# Side-chain edits in a minibinder against antitoxin HicB

The target was antitoxin HicB from *Pseudoclavibacter*.

Target sequence: MSVVHVVAKRWRGGWEFRLGPEDVTQGATLGDVARQVFDYLETREPGLDHSATSLSVTFDLGTVTEAVDTAKKAIERAEHAHLVADTRLRAAVAAMHRERYASRDIALLLEIDRDRVDELLRSTDSR

Starting binder: PEILSAELTAEPVRRDGRPRFIVSIKFRYRDRAGRERVVTVFQIAPDGQGIADVFARAVAYVRSL

All structures and binding outcomes here were computed, with each verdict resting on a predicted interface and none on a measurement.

## Candidate 1: V38→I

With V38→I on the binder's third strand, predicted affinity roughly matched that of the starting design. Isoleucine adds one carbon while keeping the branched shape that suits a β-strand. Neither version could be placed reliably on the target, so there were no contacts to compare, and V38 stayed.

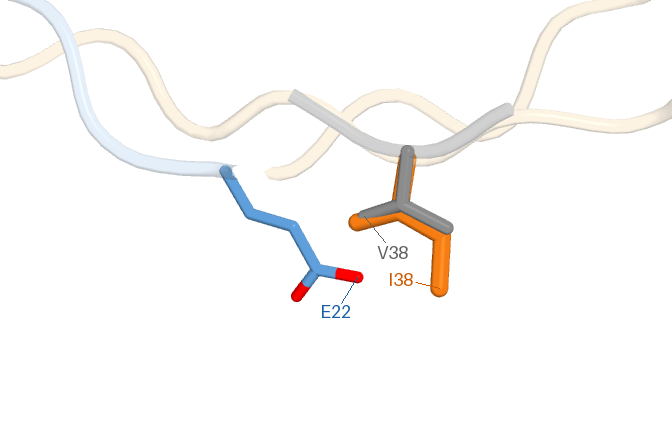
V38→I is shown with target E22, with the old side chain in gray, the new one in orange and the target residue in blue. Only one of the repeated predictions is pictured each time, with dashes for its possible hydrogen bonds; the description keeps to bonds found in a majority of the models.

## Candidate 2: S24→F

Given S24→F on the binder's second strand, binding was expected to be essentially unaltered. A small hydroxyl gave way to a large aromatic ring, but the binder still had no dependable position on the target, and what the ring might touch remained unknown. The starting design was retained.

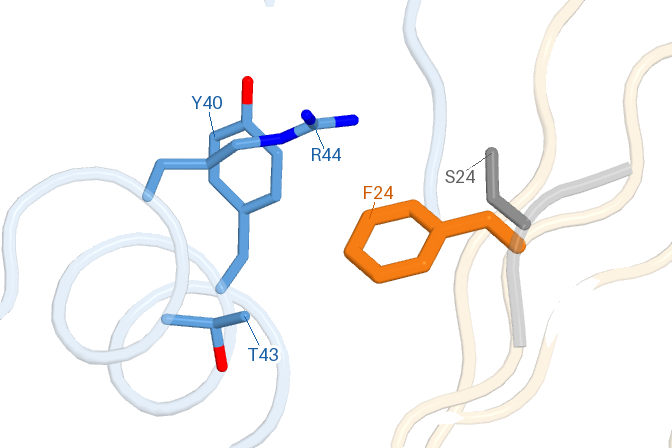
S24→F is shown with target Y40, T43 and R44.

## Candidate 3: V39→M

When V39→M was set against the starting design, the advantage in predicted binding went to the start. Methionine is more flexible than valine and generally less inclined to form a strand, which may have mattered at this site on the binder's third strand. Neither complex was certain enough to support an explanation from contacts.

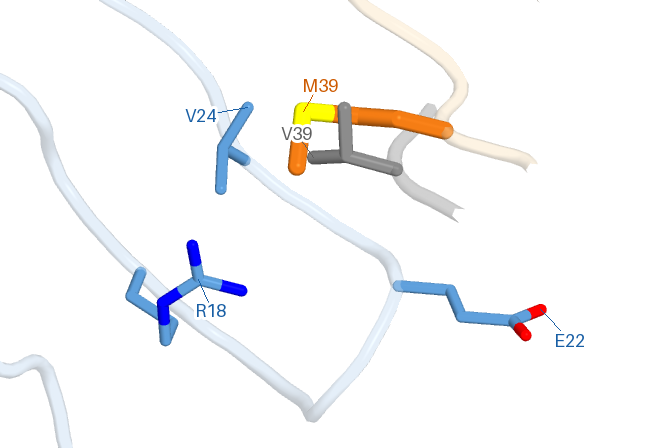
V39→M is shown with target R18, E22 and V24.

## Candidate 4: A60→E and Y61→A

Introducing A60→E and Y61→A together gave looser predicted binding. The binder's helix gained a negative charge and lost an aromatic ring at adjacent positions. The binding arrangement was uncertain both before and after, and the loss could not be assigned to either edit alone. Both were dropped.

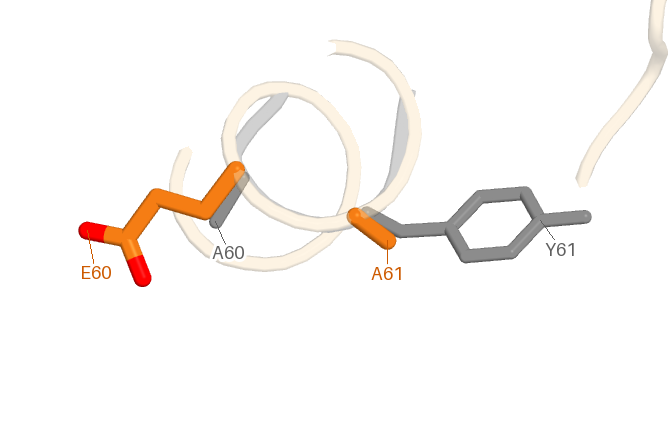
A60→E and Y61→A are shown with the old binder laid onto the new pose and no target residue near enough to draw.

## Candidate 5: I22→A and V39→I

The main point about I22→A with V39→I was that the pair strengthened the modelled interaction. The binder now took up a well-defined position, with A22 on its second strand resting against target T43 and I39 on its third strand against target V24.

The smaller alanine may have made room for the target helix bearing T43, while isoleucine may have offered more nonpolar surface without giving up the β-branching that methionine lacks. Neither edit was tried alone, so the credit belonged to the pair. This candidate became the best design so far.

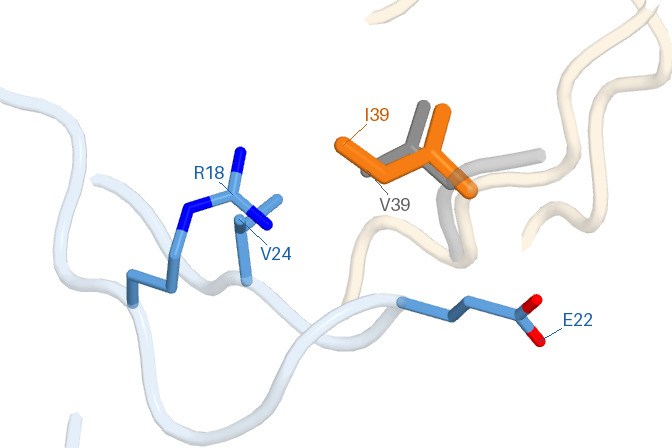
V39→I is shown with target R18, E22 and V24.

## Candidate 6: Y61→W

With Y61→W in the binder's helix, predicted affinity fell below that of the best design so far. Tyrosine had lain against target W11, E16, V24 and Q26 and formed a hydrogen bond to E16, and tryptophan kept all of these contacts.

Elsewhere, binder I39 gained contact with target E22 and D23, and binder Q43 bonded to target Q36, but binder A22 parted from target T43. The larger ring may have shifted the fit, although the contacts did not clearly explain the loss. Y61 was kept.

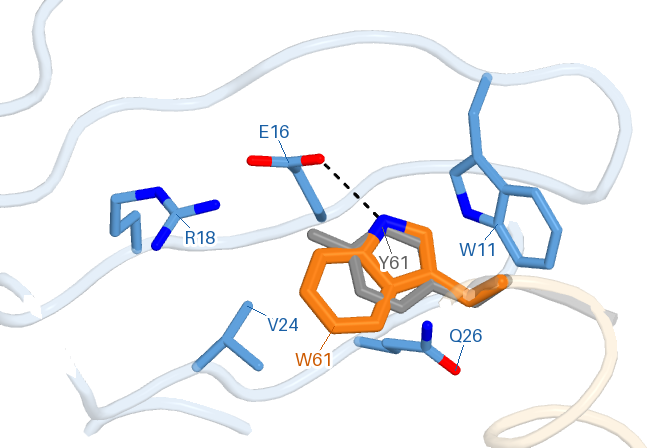
Y61→W is shown with target W11, E16, R18, V24 and Q26.

## Candidate 7: Q43→D

Given Q43→D on the binder's third strand, expected binding was greatly diminished. Glutamine had formed a hydrogen bond to the backbone of target Q26, whereas with aspartate the complex could no longer be predicted reliably. Aspartate is shorter, lacks the amide donor and carries a negative charge. That charge may have been unwelcome near target D39, which touched the adjacent binder residue, F42.

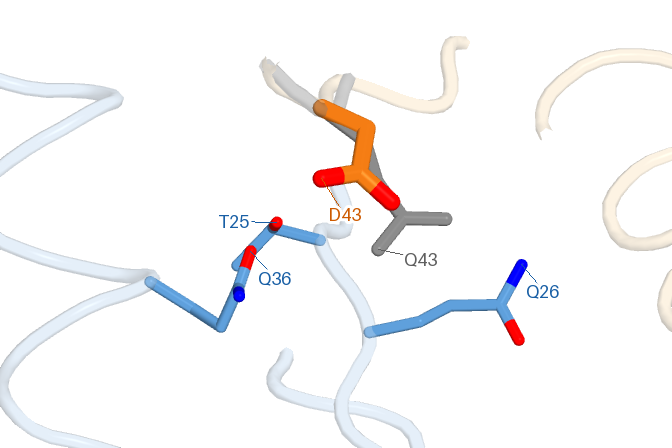
Q43→D is shown with target T25, Q26 and Q36, with the variant laid onto the earlier design's pose.

## Candidate 8: F42→I

Between F42→I and the best design so far, predicted binding favored the existing design. Binder F42, on the third strand, had made backbone hydrogen bonds to target V24 and T25 while its ring leaned on D39, Y40 and T43 of the target helix.

Isoleucine preserved the backbone bonds and still met target Y40 and T43, but touched R44 in place of D39. Binder R15 also lost its hydrogen bond to target T43. New contacts elsewhere, with target E22 and Q36, did not compensate, suggesting that a broad nonpolar ring fitted this helix better than a branched chain.

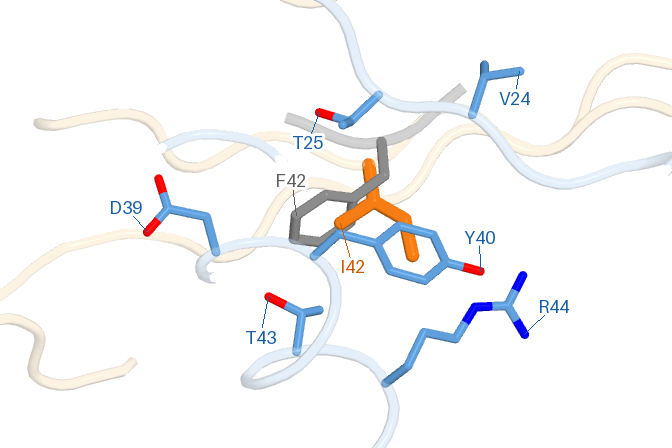
F42→I is shown with target V24, T25, D39, Y40, T43 and R44.

## Candidate 9: Q43→Y

Introducing Q43→Y left predicted binding about steady. The glutamine's hydrogen bond to the backbone of target Q26 was replaced by tyrosine packing against that residue. Binder F42 also gained packing with target T25, and binder R57 a hydrogen bond to the backbone of target G27. The apparently even trade suggested that aspartate had cost more than a missing hydrogen bond. Q43 remained in place.

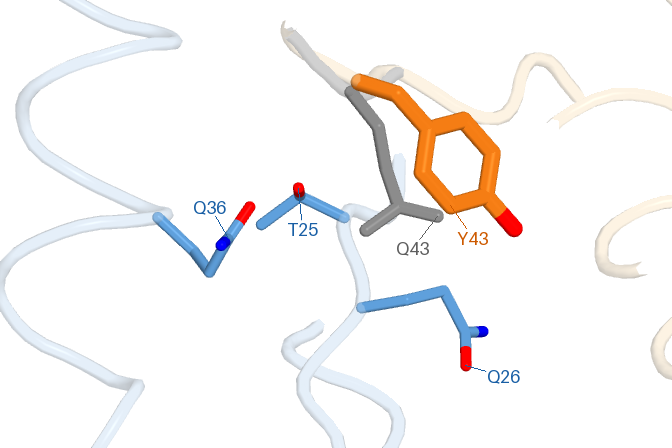
Q43→Y is shown with target T25, Q26 and Q36.

## Candidate 10: F42→I and Y61→M

The combined effect of F42→I and Y61→M was to weaken the modelled interaction severely, leaving no trustworthy placement of the binder. The edits removed the ring that had met the target helix and the ring that had spanned target W11, E16, V24 and Q26, including the hydroxyl able to bond to E16. Because F42→I alone had been less damaging, Y61→M appeared to add to the harm, at least in this combination. Neither was carried forward.

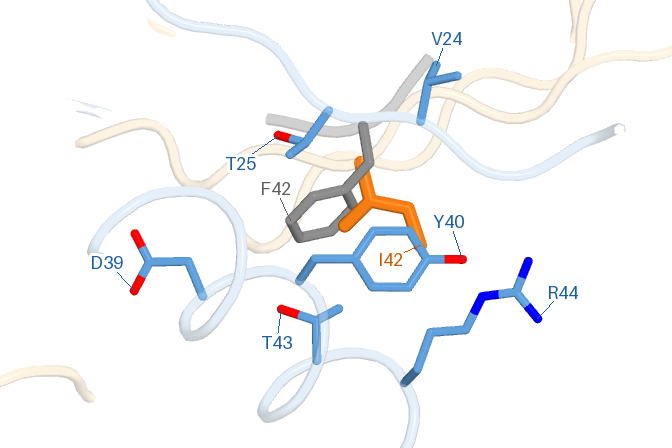
F42→I is shown with target V24, T25, D39, Y40, T43 and R44.

## Candidate 11: R57→L

With R57→L in the binder's helix, predicted affinity rose above that of the best design so far. Arginine had made a hydrogen bond to the backbone of target G13, in a loop. Leucine instead settled against target W11 and Q26.

Covering part of a tryptophan ring with a nonpolar side chain was plausibly worth more than a polar bond from a long, flexible one. The gain came even though binder R15 lost contact with target E42 and binder Q43 lost its bond to the backbone of target Q26. L57 was carried forward with A22 and I39.

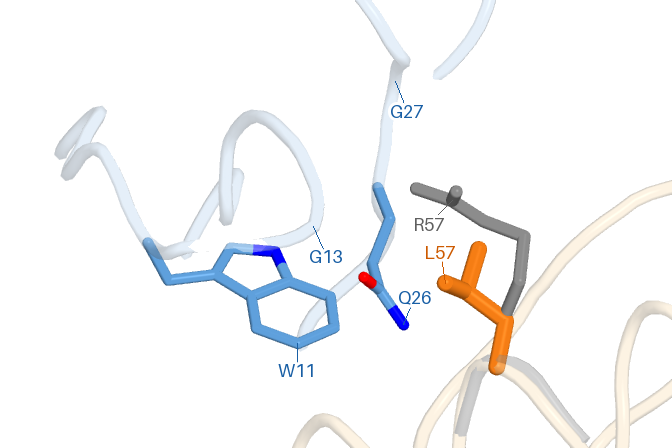
R57→L is shown with target W11, G13, Q26 and G27.

## Candidate 12: L57→A

Given L57→A, binding was expected to diminish. Alanine scarcely reached target W11 and Q26, which leucine had covered, and binder V41 and Y61 also lost their packing against target Q26. The two contacts given up with R57→L returned, but did not make up the difference. Leucine's benefit therefore seemed to depend on its nonpolar bulk, beyond the mere removal of a charge, and it stayed.

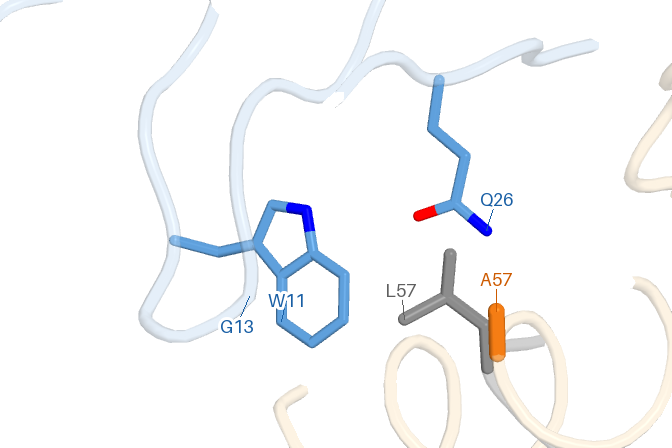
L57→A is shown with target W11, G13 and Q26.

## Candidate 13: A58→E

In the comparison of A58→E with the best design so far, predicted binding favored the alanine. This residue of the binder's helix had only grazed target Q26, whereas glutamate formed a hydrogen bond to it. Binder R15 regained contact with target E42 and binder Q43 its bond to the target Q26 backbone, but binder V41 no longer lay against Q26. The added bonds may not have repaid the lost packing and the cost of drawing a carboxylate away from water.

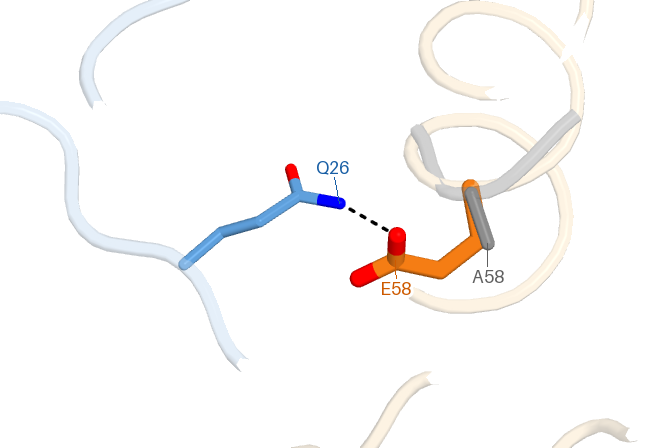
A58→E is shown with target Q26.

## Candidate 14: S24→F

Introducing S24→F into the binder that now carried A22, I39 and L57 gave tighter predicted binding. Serine had made no lasting contact with the target. Phenylalanine reached from the second strand to target Y40, T43 and R44, where an aromatic ring, a methyl group and the arginine's carbon chain offer nonpolar surface. Binder Q43 also gained hydrogen bonds to target Q26 and Q36.

The same edit had made no clear difference in the starting design. Its value probably depended on the rest of the binder already holding the ring near that helix. F24 joined the best design so far.

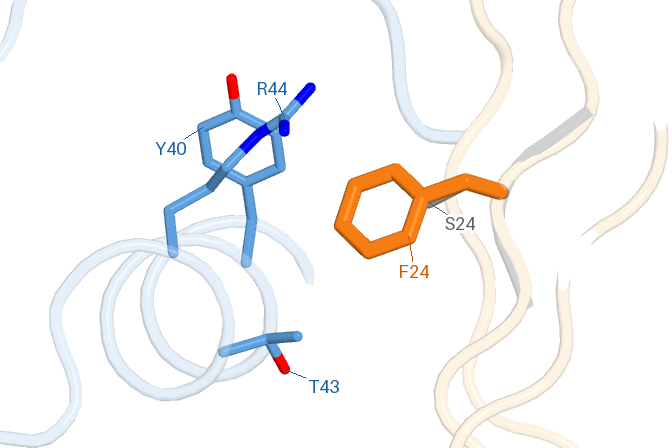
S24→F is shown with target Y40, T43 and R44.

## Candidate 15: Q43→L

The notable thing about Q43→L was that it left the modelled interaction much as it was. Leucine gave up the hydrogen bonds to target Q26 and Q36 and rested against Q26 instead, while binder V41 lost contact with that residue. As with tyrosine, packing by an uncharged side chain seemed able to stand in for glutamine's polar contacts. The edit was not adopted.

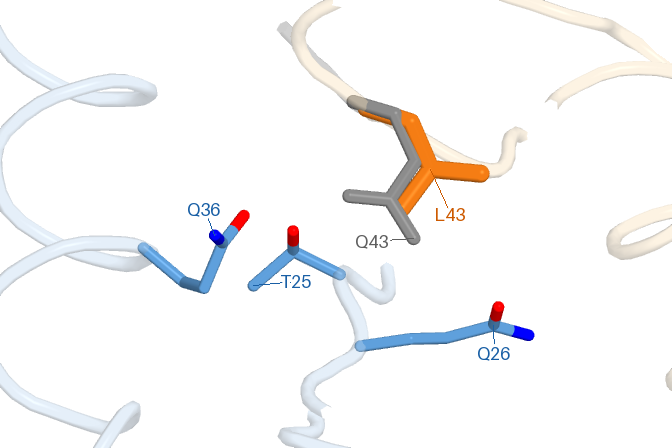
Q43→L is shown with target T25, Q26 and Q36.

## Candidate 16: F42→H

With F42→H on the binder, predicted affinity decreased. Histidine kept the backbone bonds and the packing against target D39, Y40 and T43, and added a hydrogen bond to T43, but no longer packed against T25. Binder Q43 lost its bond to target Q36, and packing against target Q26 passed from binder V41 and Y61 to Q43 and L57.

Together with the isoleucine result, this suggested that the site preferred a ring both large and nonpolar. F42 was retained.

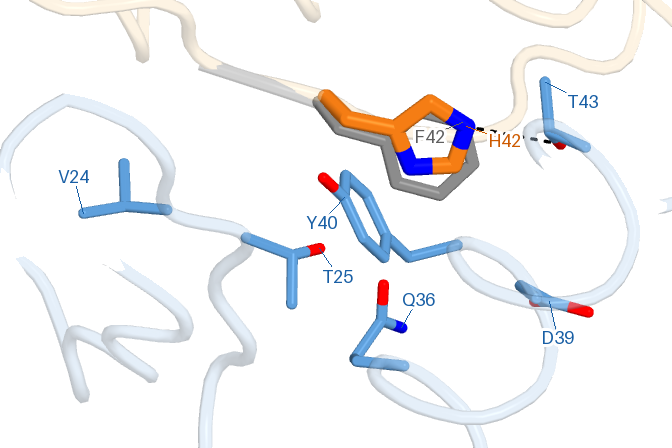
F42→H is shown with target V24, T25, Q36, D39, Y40 and T43.

## Candidate 17: D16→E

Given D16→E in a binder loop, expected binding was about the same. Aspartate had formed a salt bridge with target R35, whereas the longer glutamate found no consistent partner. The bridge therefore appeared to contribute little, as is common for charge pairs on flexible loops. D16 stayed.

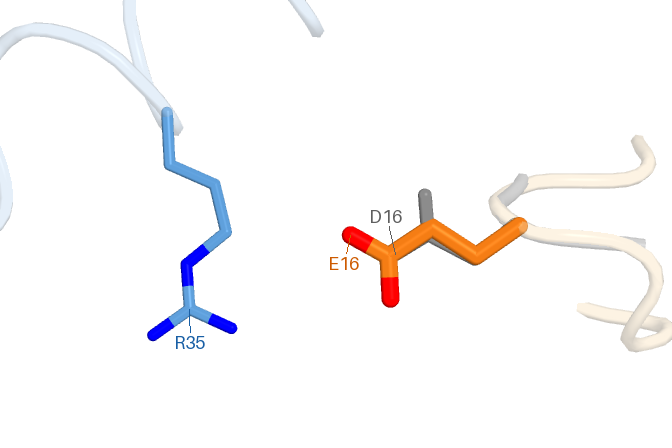
D16→E is shown with target R35.

## The design with I22→A, S24→F, V39→I and R57→L

Candidate 14 was the best design overall, with a confidently modelled interface and far better predicted binding than the start.

Final binder: PEILSAELTAEPVRRDGRPRFAVFIKFRYRDRAGRERVITVFQIAPDGQGIADVFALAVAYVRSL

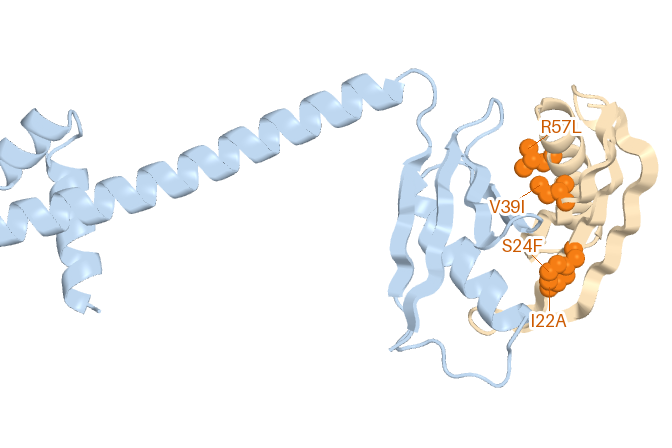
The whole final complex is shown with the target in pale blue, the binder in pale orange and the side chains that differ from the start as orange spheres.

## What the predictions favored against HicB

The predictions favored a binder that paired a strand with the target and supported it with nonpolar packing. The backbones of binder T40 and F42 made hydrogen bonds along target E22, V24 and T25, while the β-branched binder residues I39 and V41 covered target V24.

Against the target helix from D39 to R44, phenylalanine was preferred at binder positions 24 and 42. A small residue at binder position 22 accompanied them, although its benefit was never separated from that of I39. Binder R15 added polar contacts with target D39 and T43 but was not varied. Around target W11 and Q26, the binder's helix did best with leucine at 57 and tyrosine at 61, the latter also bonding to target E16.

Binder position 43 accepted the uncharged glutamine, tyrosine or leucine, and position 16 accepted either acidic residue. The predictions argued against aspartate at binder position 43, glutamate at 58, arginine or alanine at 57, methionine at 39 in the starting design, and every tested replacement of F42 or Y61. Across these candidates, well-fitted nonpolar surface was a better guide to predicted binding than an added hydrogen bond.